# Reading a minibinder's interface with 2-oxoglutarate dehydrogenase E1

The surface this binder covers is formed by short helices and the loops beside them, with leucine, isoleucine and alanine side chains lying among polar and charged ones. It belongs to the E1 component of 2-oxoglutarate dehydrogenase from Sphingomonas, and the sequence used may be just one domain of that protein.

Target sequence: MKLVDYLEAHSLTHEQFAGILGCSQPTVTRFVHGIRRPSRFLMRRIAEATGGVVTPNDFLDESPPPFQDPPRRHRRTAPGMATA

Starting design, a 93-residue minibinder: SRADEAEDERLMREQGFSPAERRLIRRILRAGRRRIARQPNKREMKRMAVRIVREARRNEADFSARIGQFVVLRLNAFIKRLDARRRRATGEQ

The predicted pose of the binder on its target:
């Protein structure tokens, strides 16, 4: 299942899903629009959150052309990204 | 409420959460619903739900994305019910 379809089916906003994954809301928006592929770390969390319904294959159709390495959003795993 | 907590327990059993996971989820949802109920409107309730999940991820060693997804869905259901109750209390009633 495509990530956009999963979020719609469960009435999850990009911001809510970002909180579930531990990344920024713009990062989820870029995944939904096919601008970036999730890192291996975030791909595992997406699979956990969705019970395996969203898989790595669901991002392949949105991959950039082979020569253009997508700019990765490096998630420096920074504890405390969320603020109260 | 008791109805929300009963539904939480039913869903946690159905989805196969362990006893330790269920204890963590209960703690997050109980505290989280109290915090959401103090918010003045639906927009602020939704912001608080995101904050609750981000805080749990930061502070709880046993947090997982699976737990986070369950918590968000249960908080969204609570927000919907609370918002509807408040609108009845201030709108036509």
């Amino acid at each position: 299942m495509k990530l956009v379809d999963y979020l719609e089916a469960h009435s999850l906003t990009h911001e809510q899903f970002a909180g579930i994954l531990g990344c920024s809301q713009p990062t989820v928006t870029r995944f939904v629009h096919g601008i970036r592929r999730p890192s291996r770390f975030l791909m595992r969390r997406i699979a956990e959150a969705t019970g395996g319904v969203v898989t790595p294959n669901d991002f392949l159709d949105e991959s950039p052309p082979p020569f253009q390495d997508p700019p990765r959003r490096h998630r420096r795993t920074a504890p405390g990204m969320a603020t109260a | 409420s008791r109805a929300d907590e009963a539904e939480d327990e039913r869903l946690m059993r159905e989805q196969g959460f362990s006893p330790a996971e269920r204890r963590l989820i209960r703690r997050i949802l109980r505290a989280g619903r109290r915090r959401i109920a103090r918010q003045p409107n639906k927009r602020e309730m939704k912001r608080m739900a995101v904050r609750i999940v981000r805080e749990a991820r930061r502070n709880e060693a046993d947090f997982s994305a699976r737990i986070g997804q369950f918590v968000v869905l249960r908080l969204n259901a609570f927000i919907k019910r609370l918002d509807a109750r408040r609108r009845r209390a201030t709108g036509e009633q």

Every structure and binding effect described here is computed rather than measured.

The binder meets the target with helices 3 and 4. Its V53, Q69 and V72 gather around target I20, while its R54 and R57 hydrogen-bond to the target's backbone. Each mutant is made from the running best, initially the starting design, and compared with it.

## 1. R57→N and N76→S

Q: Binder R57 hydrogen-bonds to the backbone of target I20 and lies against L21 and G22, near the target's like-charged R45. Binder N76 hydrogen-bonds to target Q16. What is the expected effect of R57→N with N76→S?

A: They are expected to diminish binding greatly. N57 hydrogen-bonds to target R45 and the backbone of G19 and I20, and S76 keeps the bond to Q16. Lost packing against target L21 and G22 may outweigh the new bonds, but neither substitution can be blamed alone.

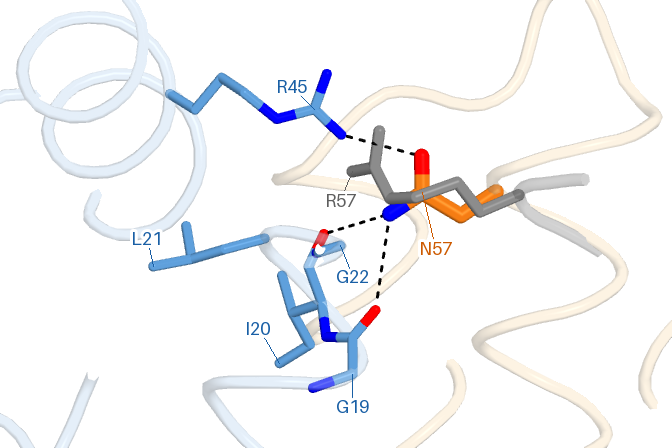
R57→N near target G19, I20, L21, G22 and R45, with the old side chain gray, the new one orange and target residues blue. Dashes in these pictures mark polar contacts in a single prediction; only those that persist from model to model count as bonds in the text.

## 2. V72→Y

Q: Binder V72 rests against target Q16 and I20. What happens to binding if we go with V72→Y?

A: Predicted binding gets much weaker, and the binder cannot be placed reliably. Tyrosine's ring is probably too large for a space that suits valine.

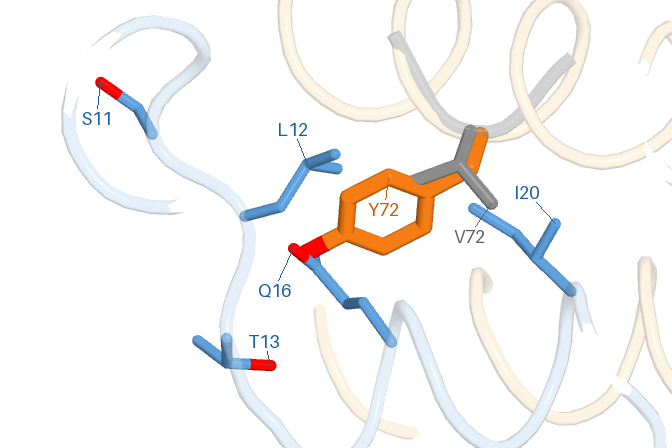
V72→Y, overlaid on the earlier pose, near target L12, Q16 and I20.

## 3. L73→F

Q: Binder L73, in helix 4, touches target L12. Does L73→F represent an improvement in binding?

A: No, a large predicted regression. F73 makes no lasting target contact, although binder A65 gains packing against target E48. A rigid, flat ring may be unable to fit where leucine's branched tip does.

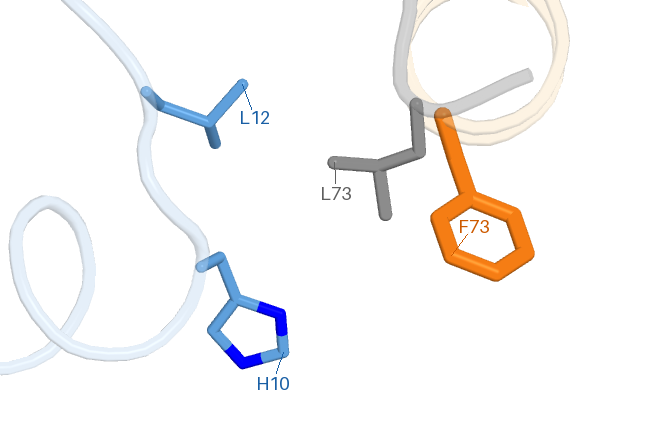
L73→F near target H10 and L12.

## 4. R51→N and R66→V

Q: Binder R51, in helix 3, has no consistent target contact, and R66, in helix 4, only grazes target E48 and A49. How should R51→N with R66→V rank against the running best?

A: Far below it in predicted binding, with no dependable bound structure. Losing positive charge near target E48, or adding residues less suited to helices, could be responsible, but the two effects cannot be separated.

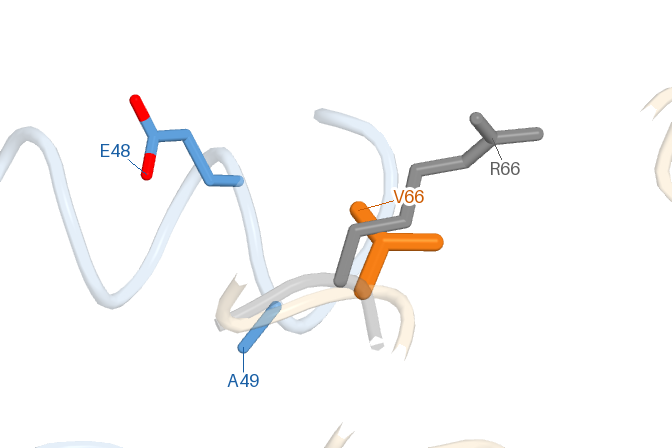
R66→V near target E48 and A49.

## 5. R58→W

Q: Binder R58, in helix 3, makes no lasting contact with the target. In short, what should we expect from R58→W?

A: It is expected to diminish binding sharply, and the binder's placement becomes uncertain. The contacts do not explain why.

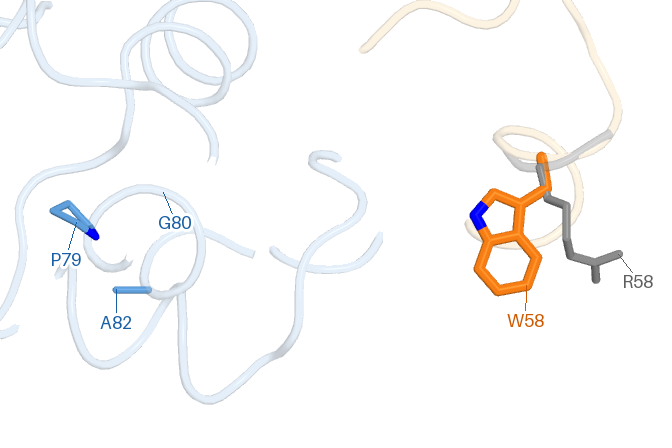
R58→W with target P79, G80 and A82.

## 6. L73→P

Q: Binder L73 lies against target L12. What happens to binding with L73→P?

A: It gets far weaker in the prediction, and no trustworthy pose emerges. Proline lacks the backbone hydrogen needed for helical bonding, so it probably distorts helix 4.

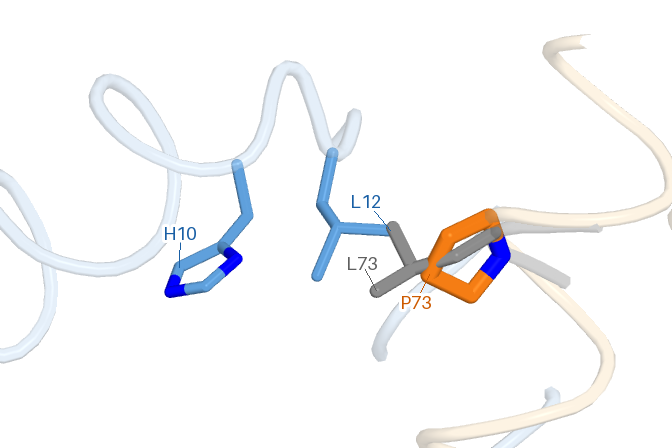
L73→P, overlaid on the earlier pose, near target H10 and L12.

## 7. M48→Q and Q69→I

Q: Binder M48, in helix 3, has no regular partner on the target. Binder Q69 hydrogen-bonds to target Y6 and touches I20 and A49. Is M48→Q with Q69→I an improvement?

A: No, a predicted regression. Q48 also lacks a partner, while I69 sits against target F17, I20 and A49 but cannot hydrogen-bond to Y6. That loss is a plausible cause, though M48→Q may contribute.

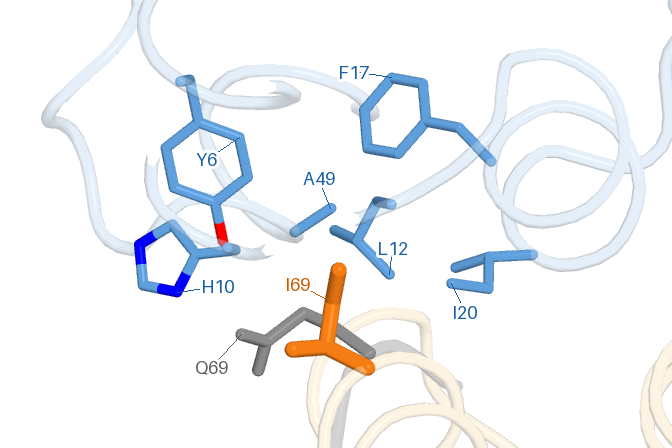
Q69→I near target Y6, F17, I20 and A49.

## 8. E55→Q

Q: Binder E55, in helix 3, does not consistently touch the target. Where should E55→Q rank against the running best?

A: About level in predicted binding, so it is not kept. Q55 does not engage the target either, which suggests that this charge matters little.

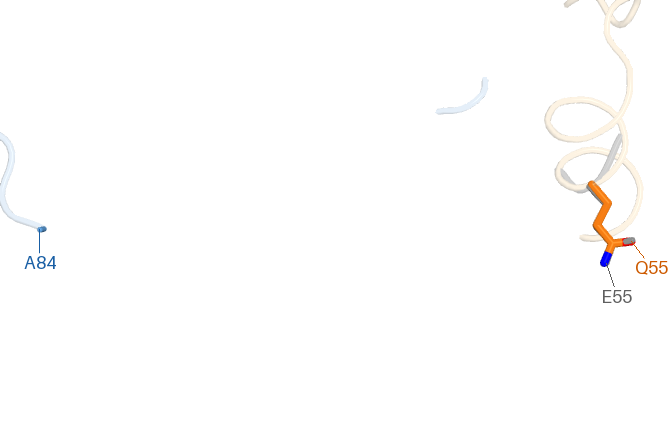
E55→Q with target A84.

## 9. R54→H

Q: Binder R54 lies over target G19 and hydrogen-bonds to the backbone of target C23. What is the expected effect of R54→H?

A: Binding is expected to fall steeply, with no reliable placement on the target. Histidine is shorter and mostly uncharged, and probably cannot reach the same backbone group.

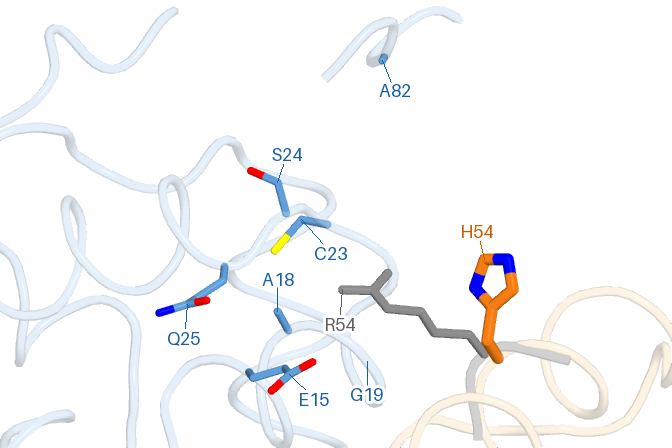
R54→H near target A18, G19 and C23.

## 10. S64→A

Q: Binder S64, in the loop before helix 4, just brushes target E48. What happens if we go with S64→A?

A: Predicted binding gets much weaker. A64 still brushes E48, and binder A65 and R66 now press against it, so the contacts offer no clear explanation. Serine's hydroxyl may help stabilize the start of the helix.

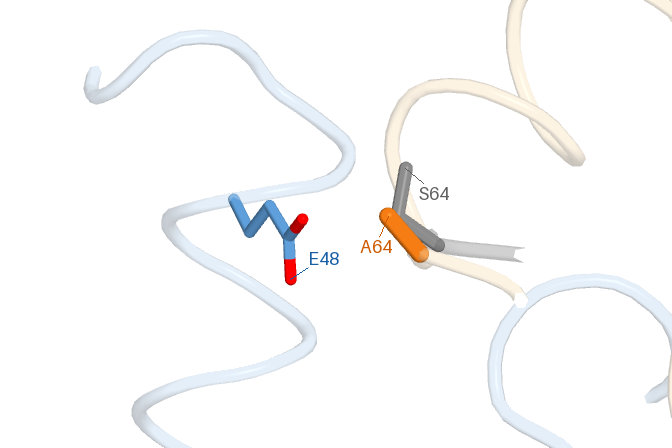
S64→A near target E48.

## 11. R54→Q

Q: Binder R54 spans target G19 to reach the C23 backbone. Does R54→Q improve on it?

A: No, the prediction is a large regression. Q54 only skims target G19 and loses the bond to C23, although binder A65 and R66 gain contact with target E48. Together with the histidine mutant, this suggests that arginine's reach, and perhaps its charge, matters here.

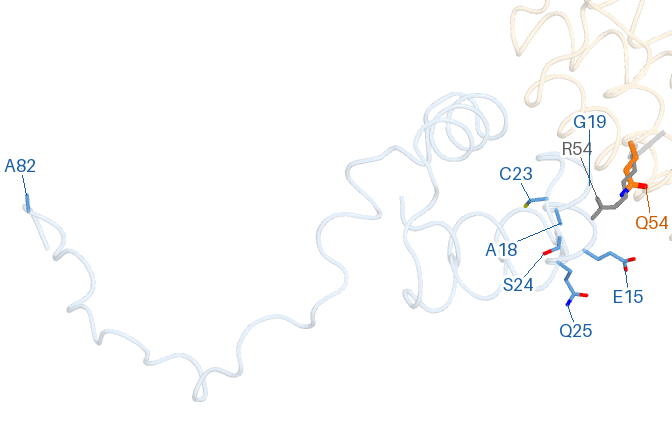
R54→Q near target A18, G19 and C23.

## 12. R57→K

Q: Binder R57 bonds to the backbone of target I20 and leans on L21 and G22. How should R57→K be ranked against the running best?

A: Far below it in modelled binding, with the pose left uncertain. Lysine keeps the charge, so arginine's broad, flat tip, which can both pack and hydrogen-bond, is probably what counts.

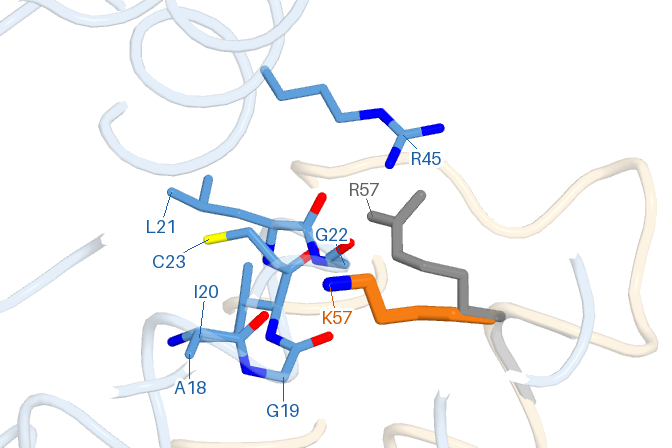
R57→K, overlaid on the earlier pose, near target I20, L21, G22 and R45.

## 13. V50→S and N76→R

Q: Binder V50, in helix 3, rests on target E15 and Q16, and N76, in helix 4, hydrogen-bonds to that same Q16. What effect is expected from V50→S with N76→R?

A: They are expected to diminish binding greatly, and no convincing complex forms in the model. Serine offers less nonpolar surface and arginine may crowd Q16, so either or both could be responsible.

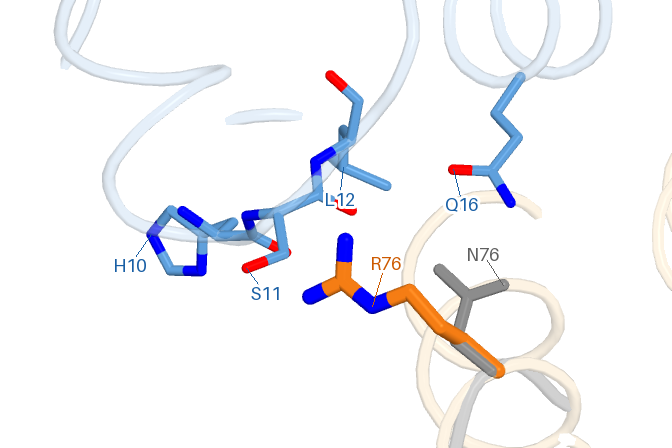
N76→R, overlaid on the earlier pose, near target H10, S11, L12 and Q16.

## 14. Q69→N and V71→I

Q: Binder Q69 bonds to target Y6 and touches I20 and A49, while V71, also in helix 4, has no lasting target contact. What happens with Q69→N and V71→I?

A: Predicted binding improves, and this mutant becomes the running best. N69 keeps glutamine's contacts and adds a hydrogen bond to the backbone of target A49. Binder A65 and R66 gain packing against target E48, and A65 loses it against R45. The shorter amide may fit better, but I71, though still off the interface, could help by supporting the binder's fold. Neither can take sole credit.

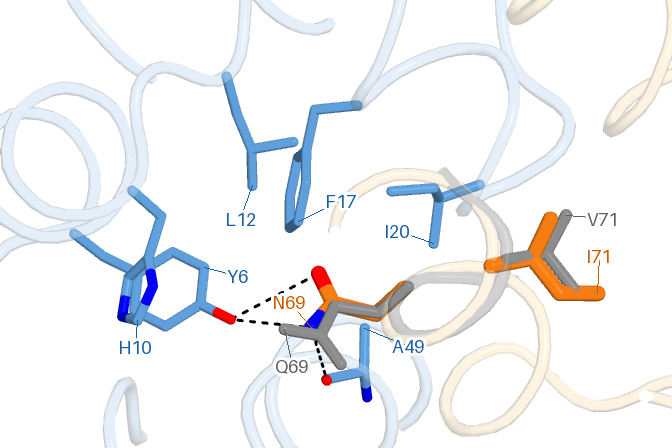
Q69→N and V71→I with target Y6, F17, I20 and A49.

## 15. G68→A

Q: Binder G68, in helix 4, scarcely reaches target I20. Does G68→A represent an improvement?

A: Yes, a predicted improvement, and it joins the running best. The added methyl group packs against target I20. Elsewhere, binder K46 bonds to the backbone of target S11 and touches Q16, binder R47 forms a salt bridge with target E15, and binder V53 leaves target I20. Alanine probably fills a small gap and steadies the helix.

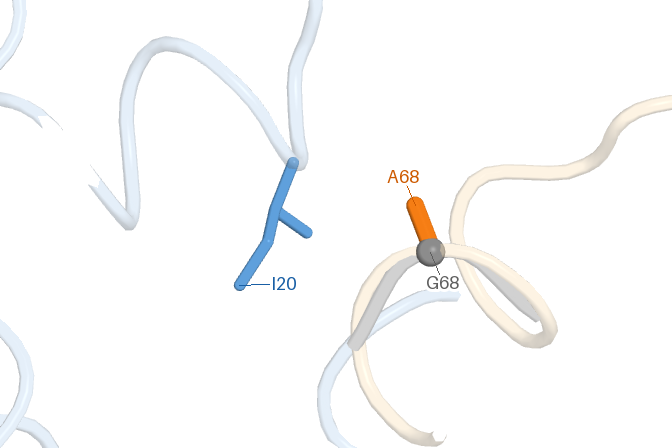
G68→A near target I20.

## 16. A65→L

Q: Binder A65, early in helix 4, sits against target R45 and A49. Where should A65→L rank against the running best?

A: Below it in predicted binding, so alanine stays. L65 touches target L21 and E48 as well as R45 and A49. More contact need not mean a better fit, and the extra bulk may disturb how the helix sits.

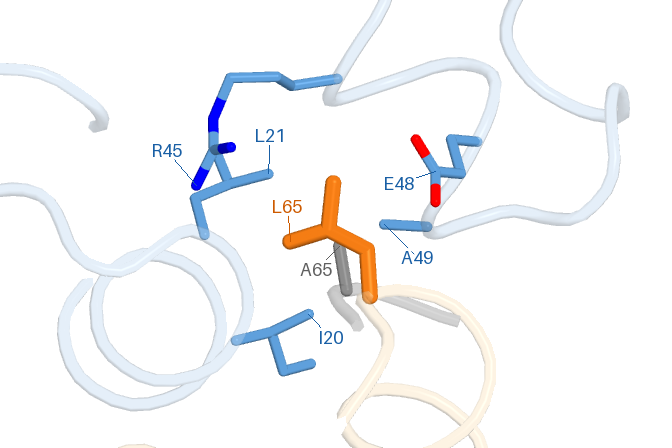
A65→L near target L21, R45, E48 and A49.

## 17. N69→L

Q: Binder N69 hydrogen-bonds to target Y6 and the A49 backbone, and touches I20 and A49. What is the expected effect of N69→L?

A: It is expected to diminish binding and is not kept. L69 touches target L12 and I20 but loses the hydrogen bonds. Target G19 also loses its contact with binder V53 and its backbone bond to binder R57. As the isoleucine mutant also suggests, this site seems to prefer a polar amide.

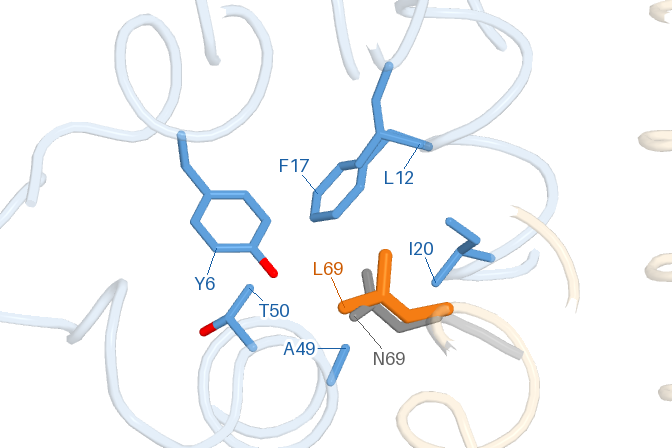
N69→L near target Y6, L12, I20 and A49.

## What this target wants from a binder

The best design overall is mutant 15, which carries G68→A, Q69→N and V71→I. It is predicted to bind far better than the start, and its interface is modelled with confidence.

Final sequence: SRADEAEDERLMREQGFSPAERRLIRRILRAGRRRIARQPNKREMKRMAVRIVREARRNEADFSARIANFIVLRLNAFIKRLDARRRRATGEQ

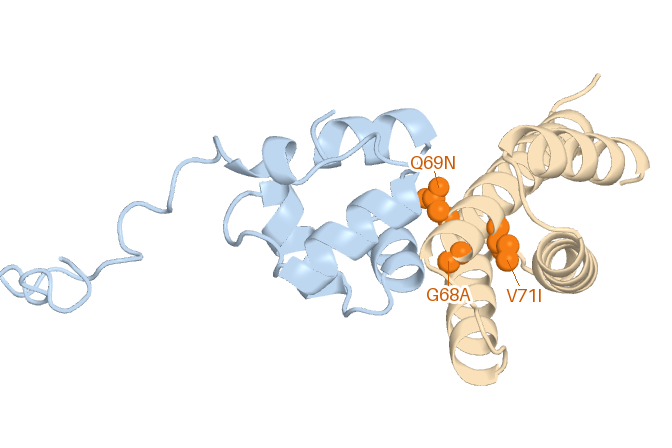
The final complex, with the target pale blue, the binder pale orange and the side chains that differ from the start as orange spheres.

On binder helix 4, the predictions favor compact nonpolar side chains: A68 and V72 against target I20, A65 against target R45 and A49, and L73 against target H10 and L12. Among them they favor an amide at binder position 69, where asparagine bonds to target Y6 and the A49 backbone.

On helix 3, they favor arginine at 54 and 57, reaching the target backbone at G19, I20 and C23. Binder K46, R47, V50 and N76 complete the interface around target S11, E15 and Q16, though none is tested alone.

The predictions disfavor aromatic rings at binder positions 72 and 73, proline at 73, extra bulk at 65, a purely nonpolar side chain at 69, and shorter replacements for R54 or R57. They also favor keeping binder R58 and S64, a reminder that a residue with little target contact is not necessarily free to change.